Target, a MarR family transcriptional regulator from Rothia: MRSHTRDDMRMNETELLALRYLLKQTNLNTPVLQRDIARELGITGASASALAQRLERDGYIERNPHPKDGRATVLVPTVKTNEEVRSTLNEMHQQMFDVVRQLDDREVLAVKKFLIAMIETVKNH

Starting design, a minibinder of 64 residues: PIDRAKLTIAQRRVLDALERAGRMFDAEDASGRPNLEVYREIIADVAYGAWLGIPQYRIERRQQ

Predicted complex (target, then binder):
Amino acid sequence: MRSHTRDDMRMNETELLALRYLLKQTNLNTPVLQRDIARELGITGASASALAQRLERDGYIERNPHPKDGRATVLVPTVKTNEEVRSTLNEMHQQMFDVVRQLDDREVLAVKKFLIAMIETVKNH
Amino acid sequence: PIDRAKLTIAQRRVLDALERAGRMFDAEDASGRPNLEVYREIIADVAYGAWLGIPQYRIERRQQ
Repeated sequence: MRSHTRDDMRMNETELLALRYLLKQTNLNTPVLQRDIARELGITGASASALAQRLERDGYIERNPHPKDGRATVLVPTVKTNEEVRSTLNEMHQQMFDVVRQLDDREVLAVKKFLIAMIETVKNH
Repeated sequence: PIDRAKLTIAQRRVLDALERAGRMFDAEDASGRPNLEVYREIIADVAYGAWLGIPQYRIERRQQ
């Protein structure tokens, strides 16, 4: 299935990750620099700049100079970001629950057994 | 024990989802039997946590 346009449908995964990280850090009163986004997403500085320009154009962020380092750019989320990121995450979570609700009891117990084994493996590493 | 300070973001998201699951798989219904509805909720939470980590995991592999 294909999206019609980016504006009509939804943010892509990279944009969602960037905005979610930005919201989390902003709620902790931690300034997020444009270069922090590059590091978090594993992309080049040029790609992070292009991403930030798109997010600013689309109304998700504002870009401000850093008060103590004029060479750094601080990214600030708008109200639109908070609302749309939360809506997107809630919709996916509900869709996943709807899939799991279709599992029969035997399937549920098999998945539990698998997950317990994985959890014990991680704990013992 | 796992040192969370040494984990990548993707690794922490997966671990957080698994640990939530582990805390709730002992749930019982009113009859003292396994509470399969709670288990369905836990399984969905794990899938959701994994979904949040997949794009970040691909990013981290590109950095390596």

The site was mostly helical. The binder's second helix lay along a hydrophobic stretch of the target that included L89, M92, M96, F97, V100 and V108, with its far end reaching target E13 and L41. Its first helix met target K112, L115, I116 and I119, and also came near target R20 and E40. All structures and binding effects described here were computed, and none was measured.

Round 1 applied E41Q to the starting design, which served as the baseline, and computed binding stayed about level. In the second helix, glutamate and glutamine both rested against target F97, suggesting that this contact did not depend on charge. The swap was not kept.

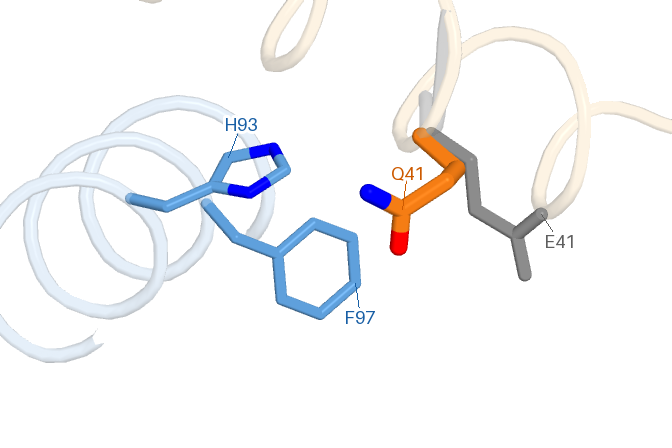
E41Q beside target H93 and F97, with the old side chain gray, the new one orange and target residues blue. Dashes in these pictures mark polar contacts in a single prediction; the discussion ignores those that don't recur across predictions.

With W51A in round 2, the modelled interface deteriorated. The tryptophan had reached from the second helix to target L16, L89, M92 and M96, whereas alanine only grazed M96. The binder shifted, bringing its Y48 and L52 against target M92, but this apparently could not replace a large ring in a hydrophobic patch. W51 stayed.

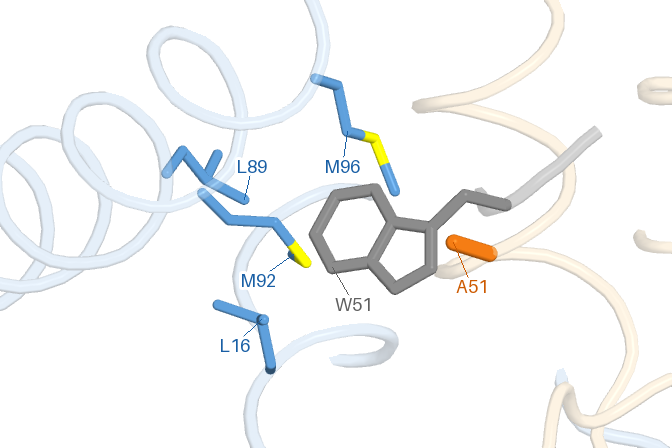
W51A with target L16, L89, M92 and M96.

Round 3 tried R13K, and the calculation had no real preference. The first-helix arginine had sat near target R20, another positive charge, while lysine formed a salt bridge with target E40. The pairing looked more comfortable but brought no clear advantage, so the baseline stood.

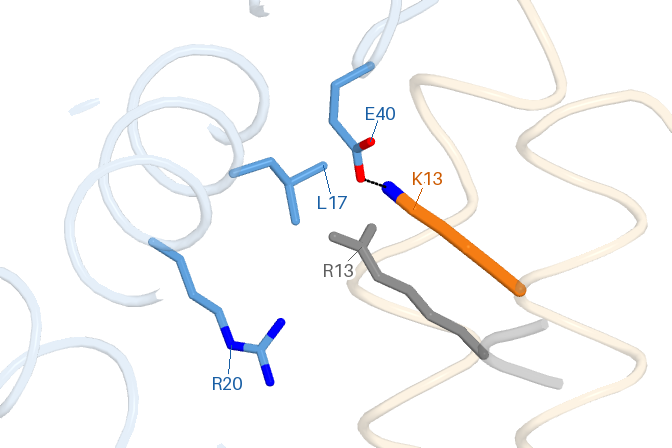
R13K near target L17, R20 and E40.

I59L, in round 4, left predicted binding much as it was. Late in the second helix, isoleucine had touched target L41, and leucine reached target T14 and I43 as well. Contacts elsewhere were both gained and lost, perhaps cancelling out, and the swap was set aside.

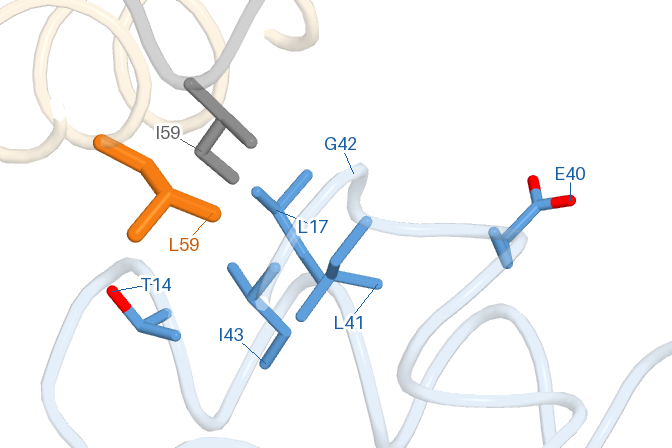
I59L among target residues including T14, L41 and I43.

In round 5, I9P made little difference to the modelled interface and was not adopted. Proline gave up the isoleucine's contact from the first helix to target E40, while binder L15 picked up target V122. A hydrocarbon resting on a glutamate may have contributed little to begin with.

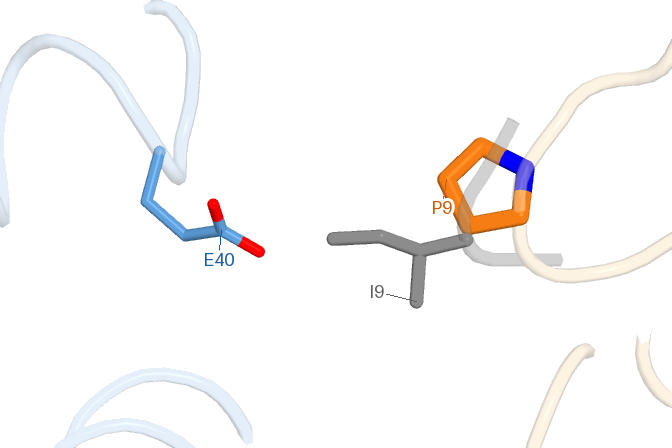
I9P and target E40.

Round 6 brought F25W, which the calculation neither favored nor disfavored. Tryptophan covered the same target residues from the first helix, K112, L115 and I116, although the binder's backbone hydrogen bond to K112 disappeared. Either aromatic ring seemed to suit this surface, and phenylalanine remained.

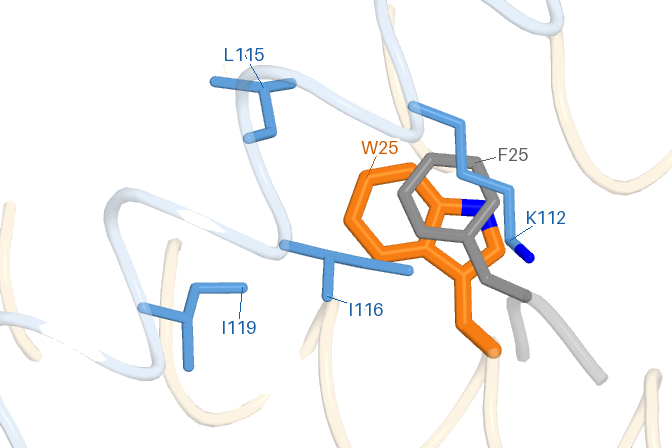
F25W with target K112, L115, I116 and I119.

Computed binding held steady with I9A in round 7. Like proline, alanine made no lasting contact with the target, which again suggested that touching target E40 was dispensable. The starting design was still the baseline.

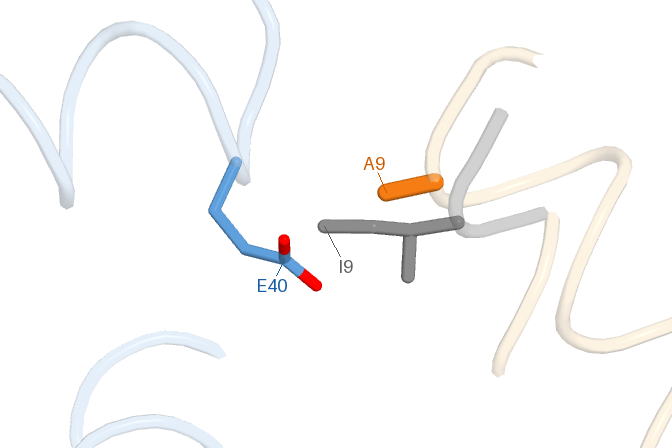
I9A and target E40.

G22E, in round 8, was predicted to boost binding. Glycine in the first helix had scarcely reached target I119. Glutamate lay against target I116 and I119 and formed a salt bridge with K123, despite the negative charge of target E120 nearby. Elsewhere, binder D29 gained a salt bridge to target K112 as binder Y39 lost its hydrogen bond to that lysine. The added packing and charge pairing plausibly outweighed the costs, and G22E entered the baseline.

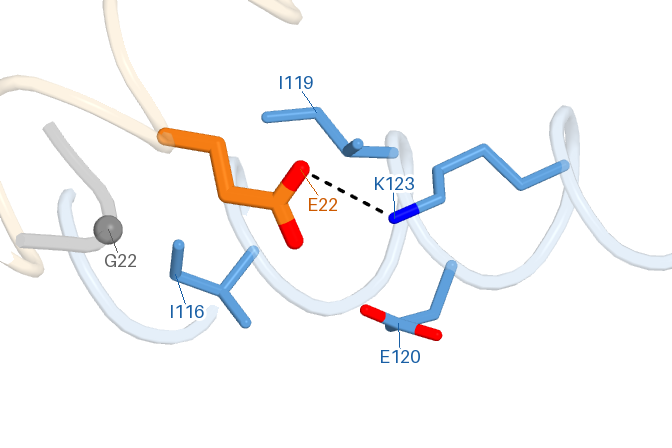
G22E with target I116, I119, E120 and K123.

Round 9 added G53A, and computed binding went up. Neither residue made steady contact with the target. The binder shifted, its I2 leaving target K123 and its E22 leaving target I116, so the contacts did not explain the gain. Alanine generally suits a helix better than glycine and may have steadied the second one. The baseline became G22E+G53A.

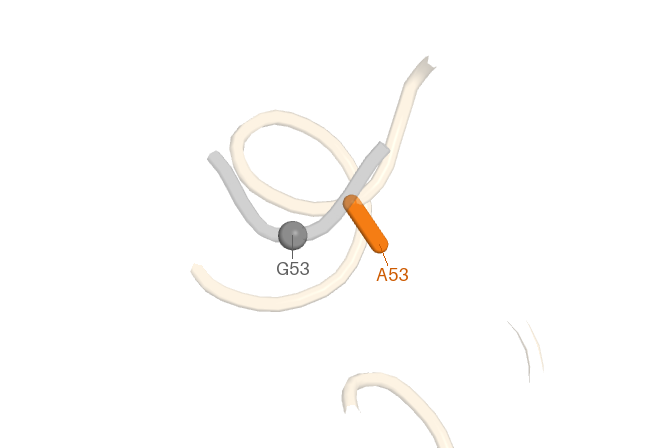
G53A, with the old binder laid onto the new pose and no target residue close enough to draw.

The calculation disfavored I9G in round 10. In this baseline isoleucine only brushed target L41, and glycine only brushed target E40 after the binder moved, so the contacts offered little explanation. Glycine's flexibility might have loosened the first helix in a way that alanine and proline had not, although those were tested on an earlier baseline. I9 was retained.

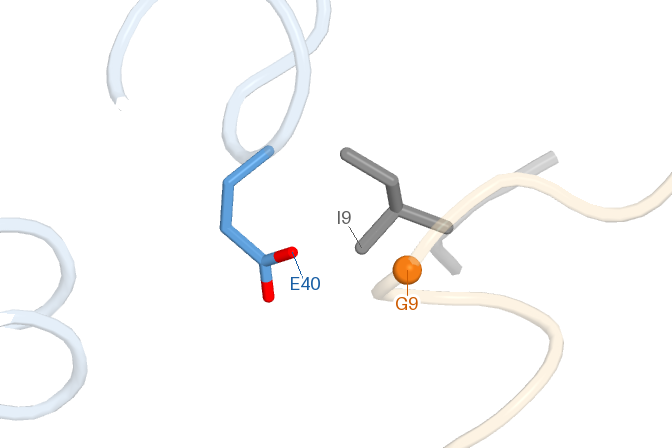
I9G near target E40, with the old binder laid onto the new pose.

Round 11 tested F25Q, and computed binding went down sharply. Phenylalanine had covered target K112, L115 and I116. Glutamine still touched I116 and hydrogen-bonded to K112, but no longer reached L115. The pose changed, and binder Y39 came away from target V108 and L109. Since tryptophan had been tolerated, the likely need here was a broad nonpolar face. The swap was discarded.

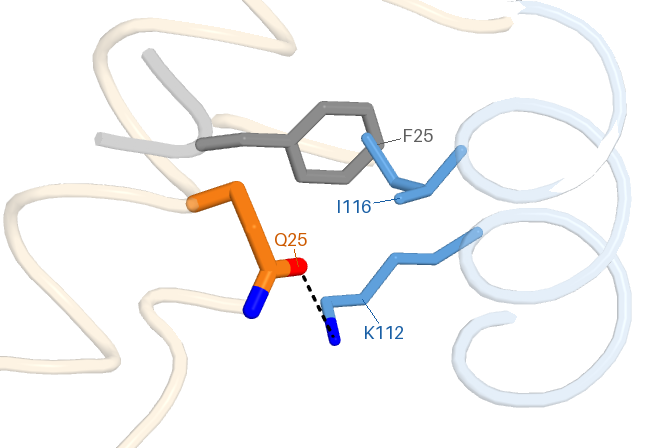
F25Q beside target K112 and I116, with the old binder laid onto the new pose.

With P55L in round 12, the modelled interface improved greatly. Proline had no stable target contact in the baseline, whereas leucine settled against target E13 and L17. As the binder repositioned, its A47 met target M96, its W51 met target L89, and its Q56 hydrogen-bonded to the backbone of target L41, though binder V46 and Y48 lost contacts. Leucine probably helped both by adding hydrophobic surface and by restoring to the second helix the backbone hydrogen-bond donor that proline lacks. The baseline became G22E+G53A+P55L.

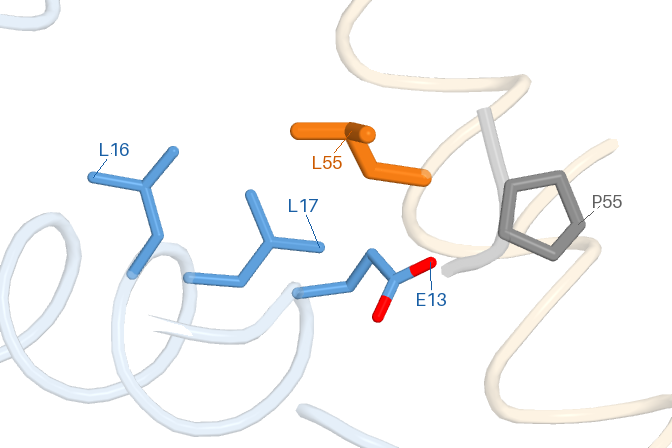
P55L with target E13, L16 and L17.

I59N followed in round 13, with no appreciable change in predicted binding. Isoleucine had by now been resting on target E13 and T14. Asparagine instead hydrogen-bonded to T14 and the backbone of target L41. Trading packing for polar bonds appeared to be an even exchange, and I59 stayed.

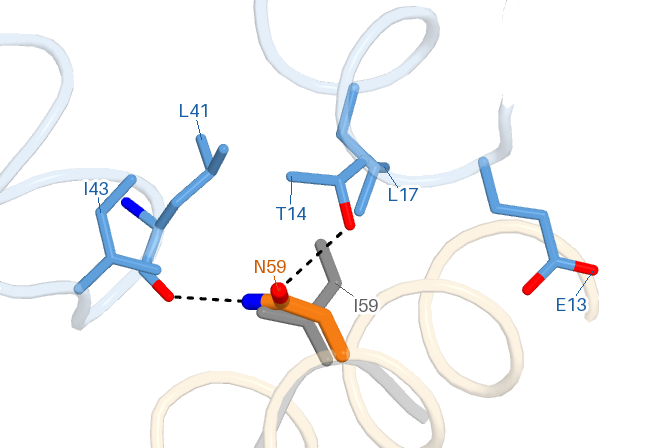
I59N among target residues including E13, T14 and L41.

In round 14, R40F was predicted to diminish binding. From the second helix, arginine had lain against target V100 and V108, hydrogen-bonded to the backbone of L103 and formed a salt bridge with D105. Phenylalanine spread over target F97, V100, R101, L103 and V108 but could make neither polar bond. Wider packing apparently did not repay that loss, so arginine was kept.

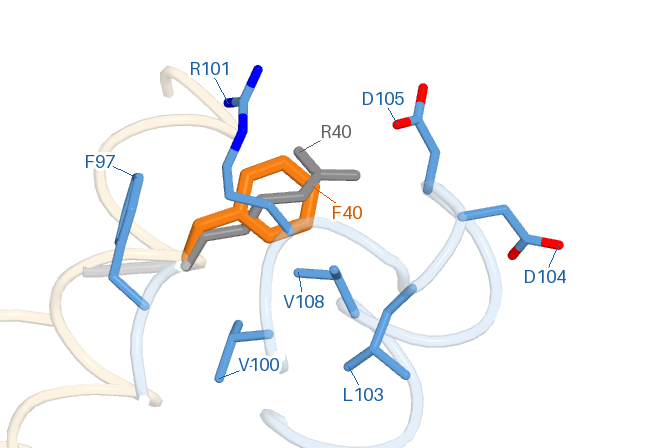
R40F with target residues including F97, V100, L103, D105 and V108.

Round 15 repeated E41Q on the current baseline, and the calculation was again indifferent. Both side chains leaned on target F97, as before, and the glutamate remained.

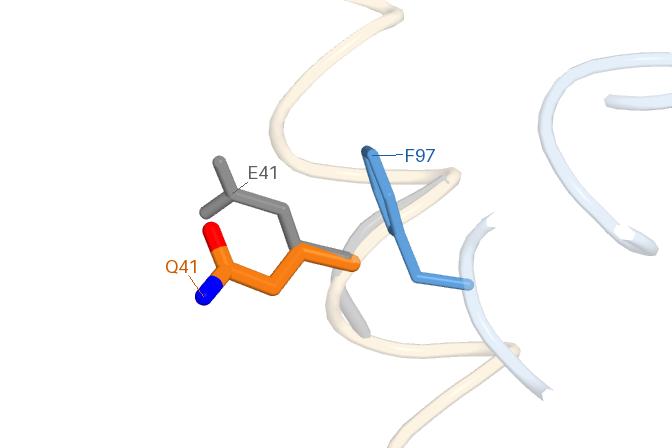
E41Q beside target F97.

E22G, in round 16, reversed an earlier swap and left computed binding about the same. Glycine lost the salt bridge to target K123 and most of the contact with target I119, but also escaped the like charge of target E120. The glutamate's earlier benefit thus seemed to depend on context, fading once G53A and P55L had moved the binder. The baseline kept E22.

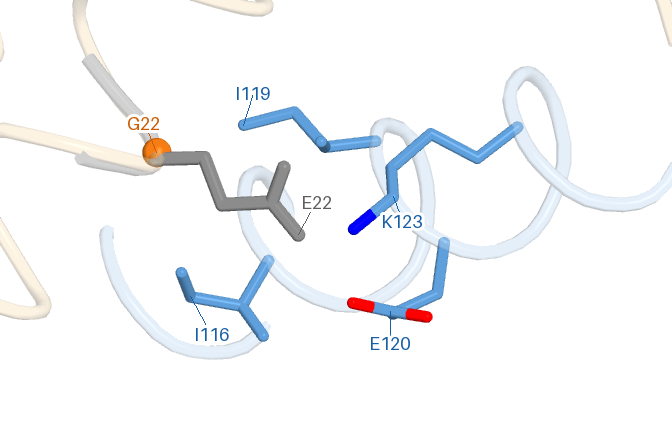
E22G with target I116, I119, E120 and K123.

Round 17 introduced A47I, and the modelled interface was essentially no better or worse. Alanine in the second helix already touched target M96, and the bulkier isoleucine found no further partner. The swap was not carried forward.

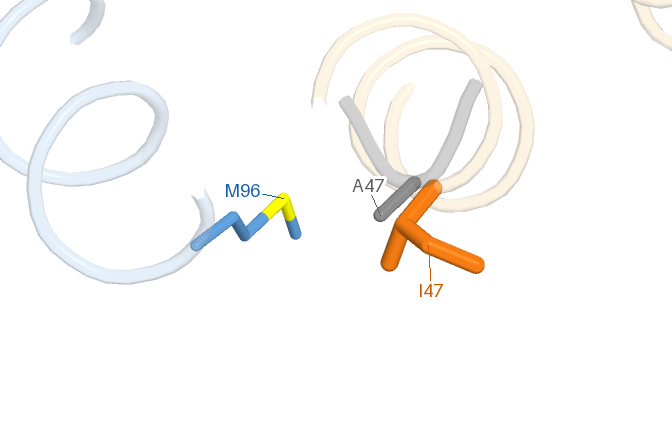
A47I beside target M96.

The best design overall was G22E+G53A+P55L, with a confidently modelled interface and far better predicted binding than the start: PIDRAKLTIAQRRVLDALERAERMFDAEDASGRPNLEVYREIIADVAYGAWLAILQYRIERRQQ

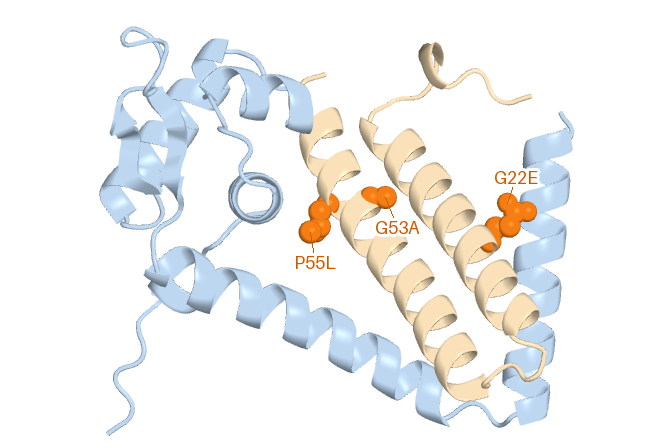
The whole final complex, with the target pale blue, the binder pale orange and the side chains of G22E+G53A+P55L as orange spheres.

Against this target, the predictions favored large nonpolar side chains combined with a well-placed charge. Binder position 25 called for an aromatic ring against target K112 and I116, and position 51 for tryptophan's bulk against target L16, L89, M92 and M96. Arginine at binder position 40 suited target D105 and the backbone of L103. In the second helix, leucine at 55, facing target E13 and L17, was strongly preferred to proline, and alanine at 53 was preferred to glycine. Glutamate at binder position 22 helped early but later appeared dispensable, while positions 13, 41, 47 and 59 accepted the alternatives tried without gain. The changes to avoid, by these predictions, were replacing the ring at 25 with a polar side chain, shrinking 51 to alanine, trading the polar bonds at 40 for packing alone, and putting glycine at 9.